# Antibody Fv design against Staphylococcus segregation and condensation protein A

The binder covers a patch made mostly of strands and loops on segregation and condensation protein A from Staphylococcus, where charged side chains lie among polar and hydrophobic ones. The target sequence may represent a single domain of that protein. The binder is an antibody Fv, numbered sequentially along each chain. All structures and binding outcomes here are computed, not measured.

Target sequence: METDESWDPNHTIDLTELIVAYQRVKNRVELNTPKSVEIRKETFTIQQATEQVTSRLKDKDHFNFFSLFTFSEPIEQVVTHFLAILEMSKAGIINIEQQRNFEDINIIRGVNYHFG

Starting design: VH: EVQLQESGPSLVKPSQTLSLTCSVTGDSVTRGFRSWIRKFPGNKLEYMGYILGGGDTTYHPSLKSRISITRDTSKNQYYLQLNSVTTEDTATYYCASNLLYVWGAGTTVTVSS VL: DIVLTQSPATLSVTPGDSVSLSCRASQSVDMFLHWYQQKSHESPRLLIKYASTLMSGIPSRFSGSGSGTDFTLSINSVETEDFGMYFCQQSDDRPYTFGGGTKLEIK

Predicted structure:
């Protein structure tokens, strides 16, 4: 990778920073839109998260991680998505770039990404 | 340190094919995005297209009928081919990588009879 | 195609002045807006990626702000080496596009 701040598969992820970033984005969204409550009780899997990420990348070369959420989801679902992108990054399917804050986690097509 | 360098003709006749090479050092040509951009007289920049590490290409719609971006992993190079050029294709051509993080020095191509 | 409109087209300043350059997108590009500097006879140089992230090796007098459709590149205390062309570029939607540029010149 160029000298860009692209994701290194060997990098240790700080889940505390992820949770803080999620809460900041959630608060911003709630201030700007009417709150709606939707209860989801299904188990959400890494495979489902992988499919959502892969689908986004069919139309975009990159996107912001938090754009995957409506912020009515249980936190466990957000963590599952994060685990999925870690696995996808290690497999070279995507690259992850973190900006100066964790609200700006960008998911980028990697070398092993393929249009299905 | 990643470096990109363009090479190719500085003069091409109308209706011919413009062929440029980007030589990549310090990184694999298959890593990330490998792009071509051109700057017209008058400082207008155009993103022509790119090739991604898996071989997928995306081209500017106005160029799609006559542009091709390819690569050779054994030489660590990627290429621009622009068919049926006109004087309106006169520009400085740049190769760039990783969503334009690193740019080559540029090569000026004049299309003239 | 997303049109990026940069203003002003030319900005004449004295070294030491602080300036702001505007880039307006015809539709939201989220944060996928980048700023480049191009000096005479040089290739473009990425200054700011993703609206506000300063690239390594770029002086801290440069900063970027904005999201959606309205973006600003700010230069605090312009230095003589800062004169040249500045371009914004969006990578949200294909085809990726550049603004028309702002020329920063000495007054």
């Amino acid at each position: 990778m160029e000298t860009d701040e692209s994701w290194d598969p060997n990098h240790t992820i700080d889940l505390t920073e992820l949770i803080v970033a999620y809460q900041r984005v959630k608060n911003r969204v709630e201030l700007n839109t009417p709150k709606s409550v939707e209860i989801r009780k299904e188990t959400f899997t890494i495979q489902q998260a992988t499919e959502q990420v892969t689908s986004r990348l069919k139309d975009k070369d990159h996107f912001n991680f938090f754009s995957l959420f409506t912020f009515s989801e249980p936190i466990e679902q957000v963590v599952t998505h994060f685990l999925a992108i870690l696995e996808m990054s290690k497999a070279g399917i995507i690259n992850i770039e973190q900006q100066r804050n964790f609200e700006d986690i960008n998911i980028i097509r990697g070398v092993n990404y393929h249009f299905g | 340190e990643v470096q990109l360098q363009e090479s190719g003709p500085s003069l091409v006749k109308p209706s011919q094919t413009l062929s440029l090479t980007c030589s990549v050092t310090g990184d694999s040509v298959t890593r990330g995005f490998r792009s071509w951009i051109r700057k017209f007289p008058g400082n207008k920049l155009e993103y022509m297209g790119y090739i991604l590490g898996g071989g997928d290409t995306t081209y500017h719609p106005s160029l799609k009928s006559r542009i091709s971006i390819t690569r050779d992993t054994s030489k660590n190079q990627y290429y621009l081919q622009l068919n049926s050029v006109t004087t309106e294709d006169t520009a400085t051509y740049y190769c760039a990588s990783n969503l334009l993080y690193v740019w080559g020095a540029g090569t000026t191509v004049t299309v003239s009879s | 195609d997303i049109v990026l409109t940069q203003s002003p087209a030319t900005l004449s300043v004295t070294p030491g002045d602080s300036v702001s350059l505007s880039c307006r997108a015809s539709q939201s590009v989220d944060m996928f807006l980048h700023w480049y500097q191009q000096k005479s006879h040089e290739s473009p140089r990425l200054l700011i990626k993703y609206a506000s992230t300063l690239m390594s090796g770029i002086p801290s007098r440069f900063s970027g702000s904005g999201s959606g459709t309205d973006f600003t590149l700010s230069i605090n205390s312009v230095e003589t080496e800062d004169f040249g062309m500045y371009f914004c570029q969006q990578s949200d939607d294909r085809p990726y596009t550049f603004g028309g540029g702002t020329k920063l010149e000495i007054k």

Each round modifies the parent sequence, meaning the best design so far, and is compared with it.

1. Heavy-chain R31S and D56G are combined with light-chain R94Y. Heavy-chain R31 grazes target E2, and heavy-chain D56 rests on target F115. Light-chain R94, in CDR-L3, forms a salt bridge with target D61 and a hydrogen bond to the target D59 backbone, while lying near the like-charged target R109. When it comes to this combination, predicted binding gets far worse, and the parent sequence stays. The variant cannot be placed reliably on the target. Losing the salt bridge is a plausible cause, but the round does not separate the substitutions.

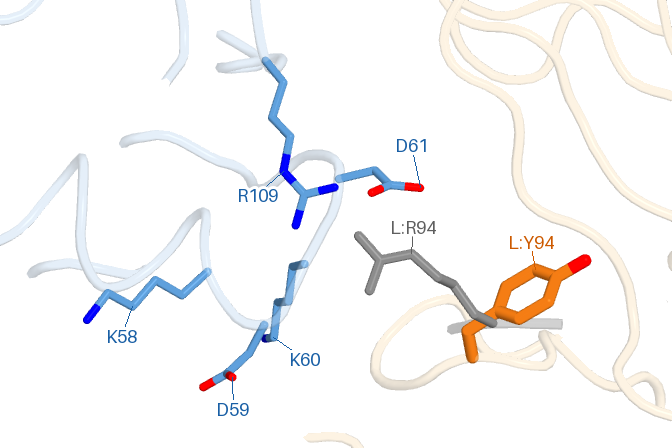
Light-chain R94Y near target D59, D61 and R109, with the old side chain in gray, the new one in orange and target residues in blue. These views use one predicted model apiece and draw its polar contacts as dashes; some don't hold up in repeat predictions, and the text doesn't count them.

2. The heavy chain receives D56S in CDR-H2, plus S97R and Y101D in CDR-H3. Of the original residues, only D56 has a steady contact, against target F115. Relative to the parent sequence, the variant is predicted to bind worse and is dropped. The binder shifts, and none of the new side chains holds a contact with the target. The cost may come from the lost packing or from new charges altering CDR-H3.

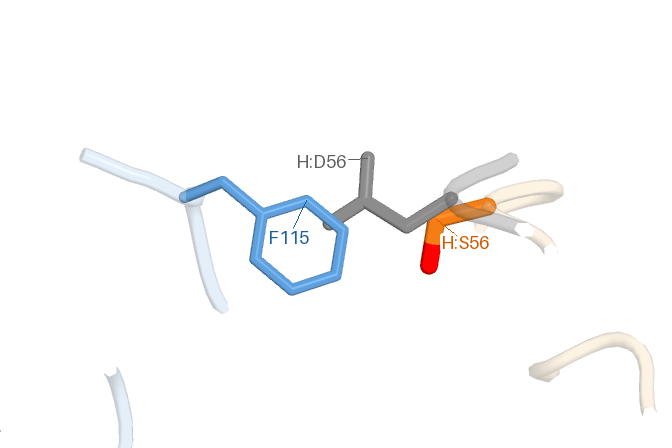
Heavy-chain D56S beside target F115.

3. Light-chain D93N replaces a CDR-L3 aspartate that only brushes target K60 with its uncharged amide counterpart. The substitution is about binding-neutral in the prediction and is not carried forward. The asparagine stays at the fringe of target K60, while heavy-chain L99 settles against target H62. The negative charge at this position appears to contribute little.

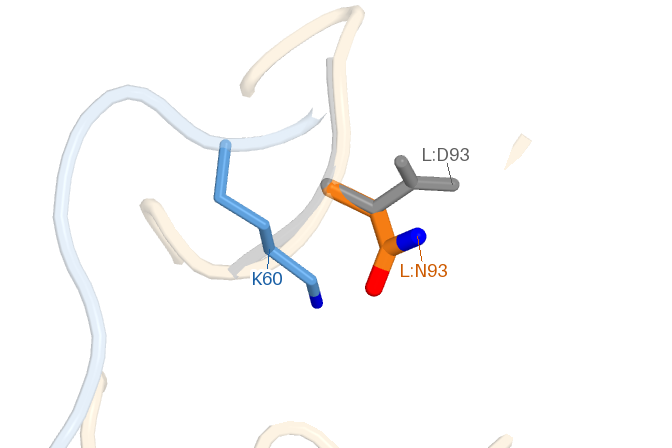
Light-chain D93N beside target K60.

4. Light-chain Y50Q changes a CDR-L2 tyrosine that hydrogen-bonds to target E97 and lies against target Q99 and N106. The Y50Q variant shows far poorer predicted binding and is discarded. No dependable bound arrangement emerges. Glutamine can still form hydrogen bonds, so the result suggests that the reach and flat, rigid surface of tyrosine matter here.

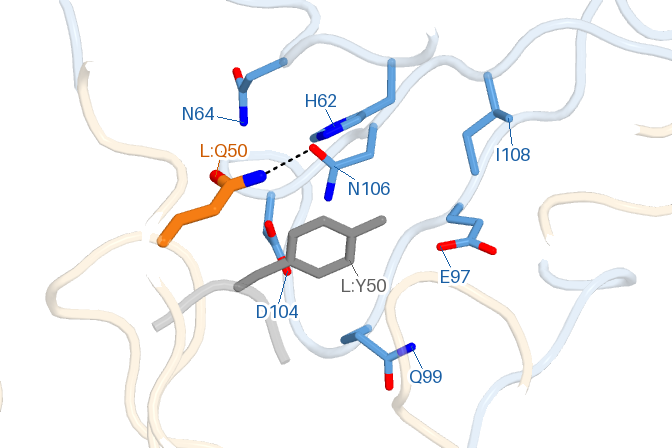
Light-chain Y50Q among target residues including E97, Q99 and N106.

5. Heavy-chain L99M alters a CDR-H3 leucine in marginal contact with target H62. The prediction marks this as a roughly neutral change, so leucine stays. Methionine makes the same glancing contact, which suggests that this spot tolerates either of these similarly sized hydrophobic side chains.

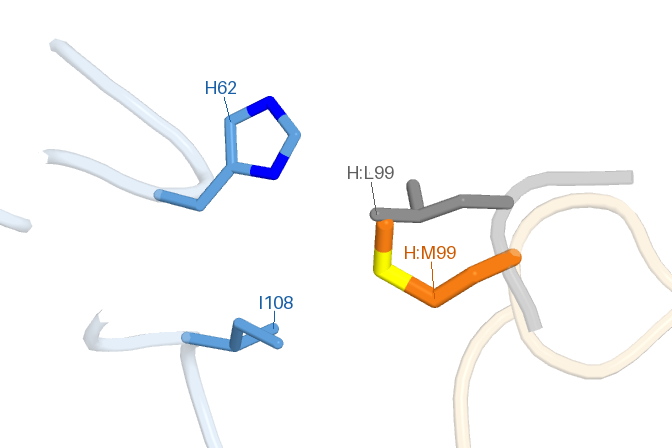
Heavy-chain L99M with target H62 and I108.

6. Heavy-chain G55R puts a long, positive side chain in place of a CDR-H2 glycine that has no lasting target contact. Predicted affinity goes up, and the variant becomes the parent sequence. The arginine itself only skims target H114, but the binder moves. Heavy-chain Y50 gains a hydrogen bond to target R109, and heavy-chain L52 now also covers target G110 and V111. In exchange, heavy-chain G54 loses its backbone hydrogen bond with target V111, and light-chain Y50 comes away from target Q99. The benefit is probably indirect: replacing a flexible glycine may change how the loop seats itself.

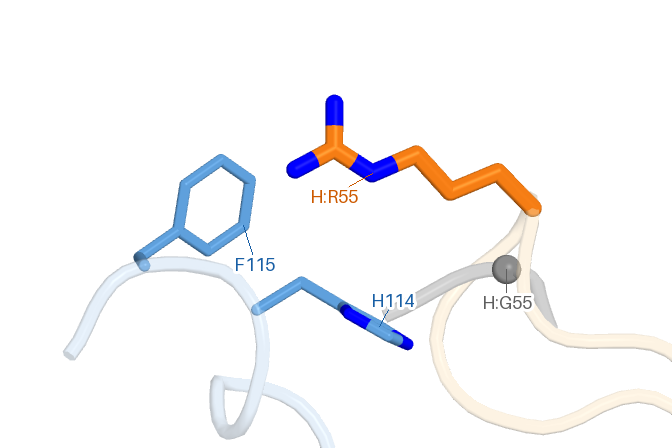
Heavy-chain G55R with target H114 and F115.

7. Heavy-chain G32Y, Y50S and D56I are made together. G32, in CDR-H1, lightly touches target V111. In CDR-H2, Y50 lies against target D61 and hydrogen-bonds to it and to target R109, while D56 now forms a salt bridge with target R109 and both packs against and hydrogen-bonds to target H114. With these substitutions, modelled binding gets far worse, and none is kept. The variant has no trustworthy placement. Serine lacks the reach of tyrosine and isoleucine has no charge, so the polar network around target R109 probably suffers, though added bulk at heavy-chain position 32 could also contribute.

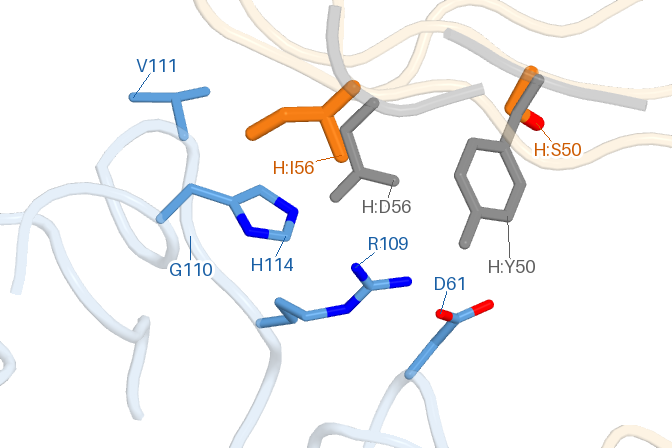
Heavy-chain D56I and Y50S, laid onto the parent's pose, with target D61, R109 and H114.

8. Light-chain R94N shortens and neutralizes the arginine that pairs with target D61 and hydrogen-bonds to the target D59 backbone, close to target R109. Relative to the parent sequence, R94N is expected to bind far worse, so arginine stays. The complex cannot be modelled with confidence. Since this substitution stands alone, it suggests that the arginine's interactions outweigh any repulsion from target R109, which also fits round 1.

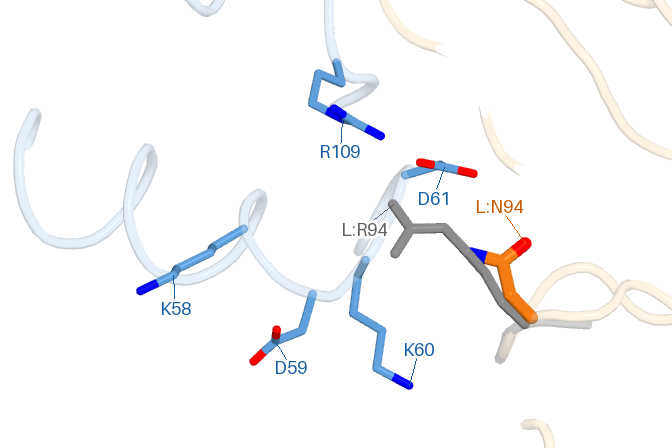
Light-chain R94N, laid onto the parent's pose, with target D59, D61 and R109.

9. Heavy-chain L52Y and D56F accompany light-chain F32I. Heavy-chain L52 lies across target R109, G110 and V111, and heavy-chain D56 engages target R109 and H114. Light-chain F32, in CDR-L1, sits against target H62 and F63. The set is a large loss for predicted binding and is not retained. Both new aromatic rings meet target F115, and the tyrosine still touches target R109, but the salt bridge to that residue is gone. The isoleucine reaches only target H62. Light-chain Y50 trades its contacts with target E97 for a hydrogen bond to target H62, and light-chain T53 loses its hydrogen bond to target Q99. The new packing apparently cannot offset losses spread over both chains.

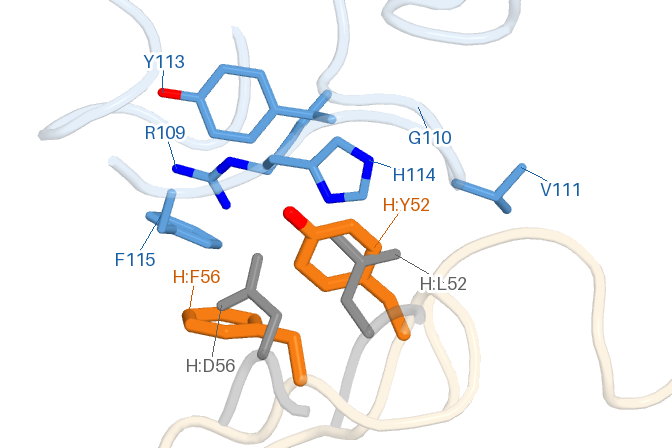
Heavy-chain L52Y and D56F near target R109, V111, H114 and F115.

10. Heavy-chain F33Y adds a hydroxyl to a CDR-H1 ring that rests on target D61 and I108. The F33Y variant shows essentially unchanged binding in the prediction, and phenylalanine stays. Tyrosine still lies against target D61 and hydrogen-bonds to it and to the target R109 backbone. However, it loses the contact with target I108, and heavy-chain L99 loses its packing against target H62. The polar gains may simply balance the lost packing and the cost of taking a hydroxyl out of water.

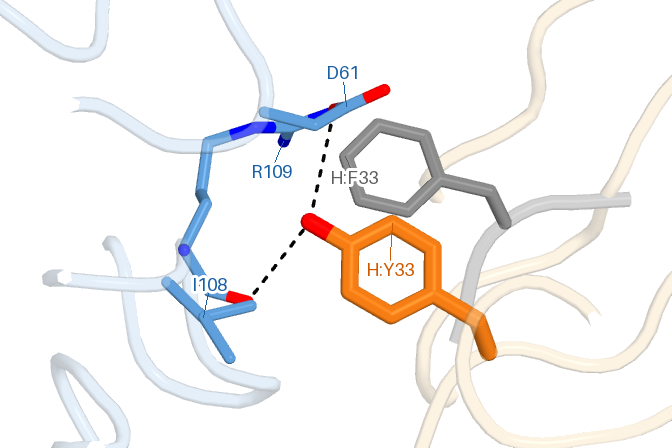
Heavy-chain F33Y with target D61, I108 and R109.

11. The light chain receives T53I, D92S and Y96P. T53, in CDR-L2, touches and hydrogen-bonds to target Q99. In CDR-L3, D92 holds target K60 through a salt bridge and a backbone hydrogen bond, and Y96 both packs against and hydrogen-bonds to target D61. The variant is computed to be a far worse binder and is set aside. Its position on the target is uncertain. Proline removes the ring and hydroxyl facing target D61 and may distort the loop, but the other substitutions also remove interacting groups, so the blame cannot be assigned.

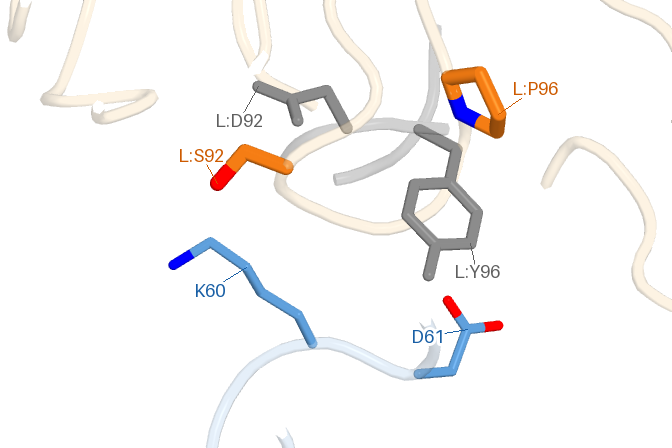
Light-chain D92S and Y96P with target K60 and D61.

12. Heavy-chain F33N and G53W are joined by light-chain S91N. Heavy-chain F33 lies on target D61 and I108, and heavy-chain G53, in CDR-H2, just reaches target V111. Light-chain S91, in CDR-L3, hydrogen-bonds to target H62 through both backbone and side chain. Predicted affinity falls sharply, and the parent sequence stands. There is no reliable complex to inspect. Loss of the aromatic ring, crowding by tryptophan and a disturbed fit at target H62 are all possible causes.

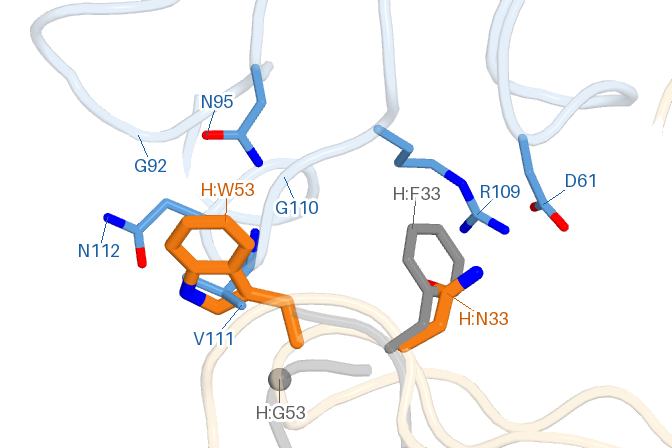
Heavy-chain G53W and F33N, laid onto the parent's pose, near target D61, R109, G110 and V111.

13. Light-chain F32N replaces the ring that contacts target H62 and F63 with a small polar amide. Here, predicted binding to the target gets worse, and phenylalanine is retained. Asparagine scarcely reaches target H62, and the binder shifts. Light-chain T53 gains a hydrogen bond to target D104, but heavy-chain Y50 loses its bond to target R109, and heavy-chain L52 leaves target G110 and V111. The ring seems to help position the whole Fv, and the reduced contact made by isoleucine in round 9 is consistent with a need for its broad surface.

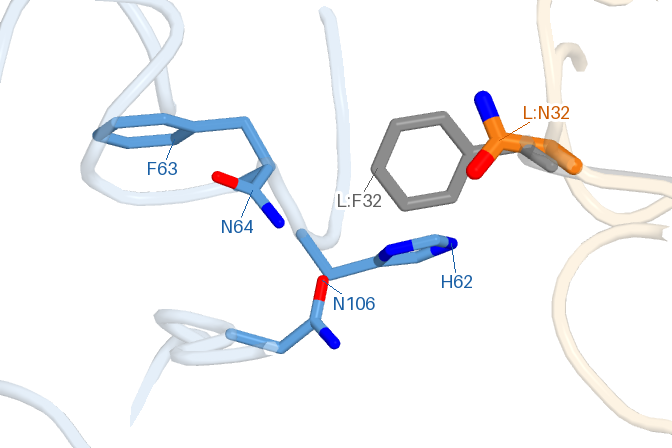
Light-chain F32N with target H62, F63, N64 and N106.

14. Light-chain D92E lengthens the acidic residue that meets target K60 with a salt bridge and a backbone hydrogen bond. Relative to the parent sequence, D92E is predicted to bind about the same and is not adopted. Glutamate preserves those interactions. Light-chain D93 also pairs with target K60, while light-chain T53 loses its hydrogen bond to target Q99. The flexible lysine can probably accommodate either length of acid.

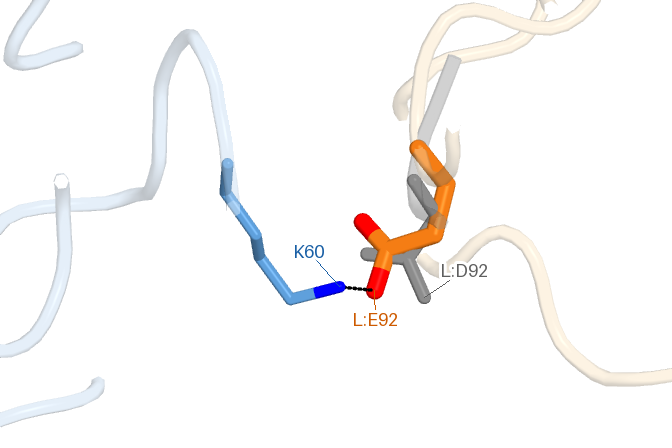
Light-chain D92E beside target K60.

15. Heavy-chain R31S and T58Y are combined with light-chain M31D. Heavy-chain R31, in CDR-H1, now grazes target V111. Neither heavy-chain T58 in CDR-H2 nor light-chain M31 in CDR-L1 has a persistent target contact in the parent. The combination is a gain for predicted binding and becomes the parent sequence. Light-chain D31 hydrogen-bonds to target N64, whereas heavy-chain S31 remains marginal and heavy-chain Y58 makes no steady contact. Light-chain Y50 regains its packing against target Q99 and adds a hydrogen bond to target N106, and light-chain R94 settles against target D61. Light-chain T53 loses its bond to target Q99. The aspartate, a good acceptor for an asparagine's amide, offers the most direct explanation, but its effect is not isolated from the heavy-chain substitutions.

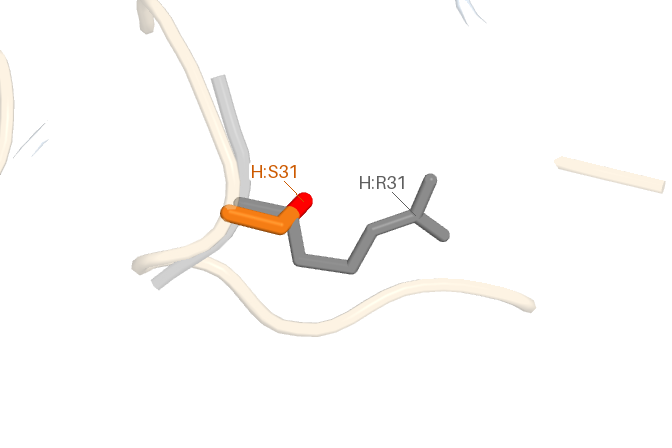
Heavy-chain R31S, with the old binder laid onto the new pose and no target residue close enough to draw.

The best design overall comes from round 15 and carries heavy-chain R31S, G55R and T58Y with light-chain M31D. It is predicted to bind far better than the starting design, with moderate confidence in the modelled interface.

Final design: VH: EVQLQESGPSLVKPSQTLSLTCSVTGDSVTSGFRSWIRKFPGNKLEYMGYILGGRDTYYHPSLKSRISITRDTSKNQYYLQLNSVTTEDTATYYCASNLLYVWGAGTTVTVSS VL: DIVLTQSPATLSVTPGDSVSLSCRASQSVDDFLHWYQQKSHESPRLLIKYASTLMSGIPSRFSGSGSGTDFTLSINSVETEDFGMYFCQQSDDRPYTFGGGTKLEIK

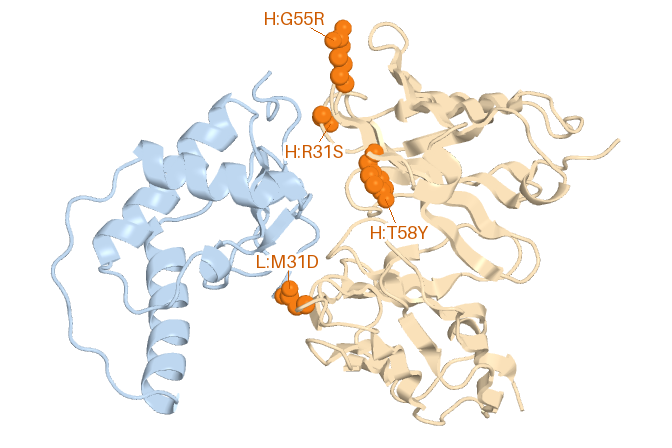
The whole final complex, with the target in pale blue, the binder in pale orange and side chains that differ from the start as orange spheres.

The predictions favor a binder that surrounds the target stretch from D59 to N64. Target D61 takes a positive partner in light-chain R94, tyrosine hydroxyls from heavy-chain Y50 and light-chain Y96, and an aromatic ring at heavy-chain position 33, either phenylalanine or tyrosine. Target H62 and F63 favor the ring of light-chain F32, with the small light-chain S91 hydrogen-bonding to the histidine. Either acid at light-chain position 92 suits target K60, and an aspartate at light-chain position 31 may help at target N64.

On one flank, light-chain Y50 spans target E97, Q99 and N106, while light-chain K49 and heavy-chain Y101 also engage target E97 in the final model. On the other, heavy-chain L52 supplies hydrophobic packing along target R109 to V111, and heavy-chain D56 supplies a negative charge for target R109. Arginine is favored over glycine at heavy-chain position 55, probably for its effect on the loop.

The predictions argue most clearly against replacing light-chain R94, Y50 or F32 with smaller amides, since each is costly alone. Every variant that replaces heavy-chain D56 also fares worse, although always alongside other substitutions. Conservative swaps change little, and the predicted gains come from positions with little or no prior contact, with the central charged and aromatic residues left in place.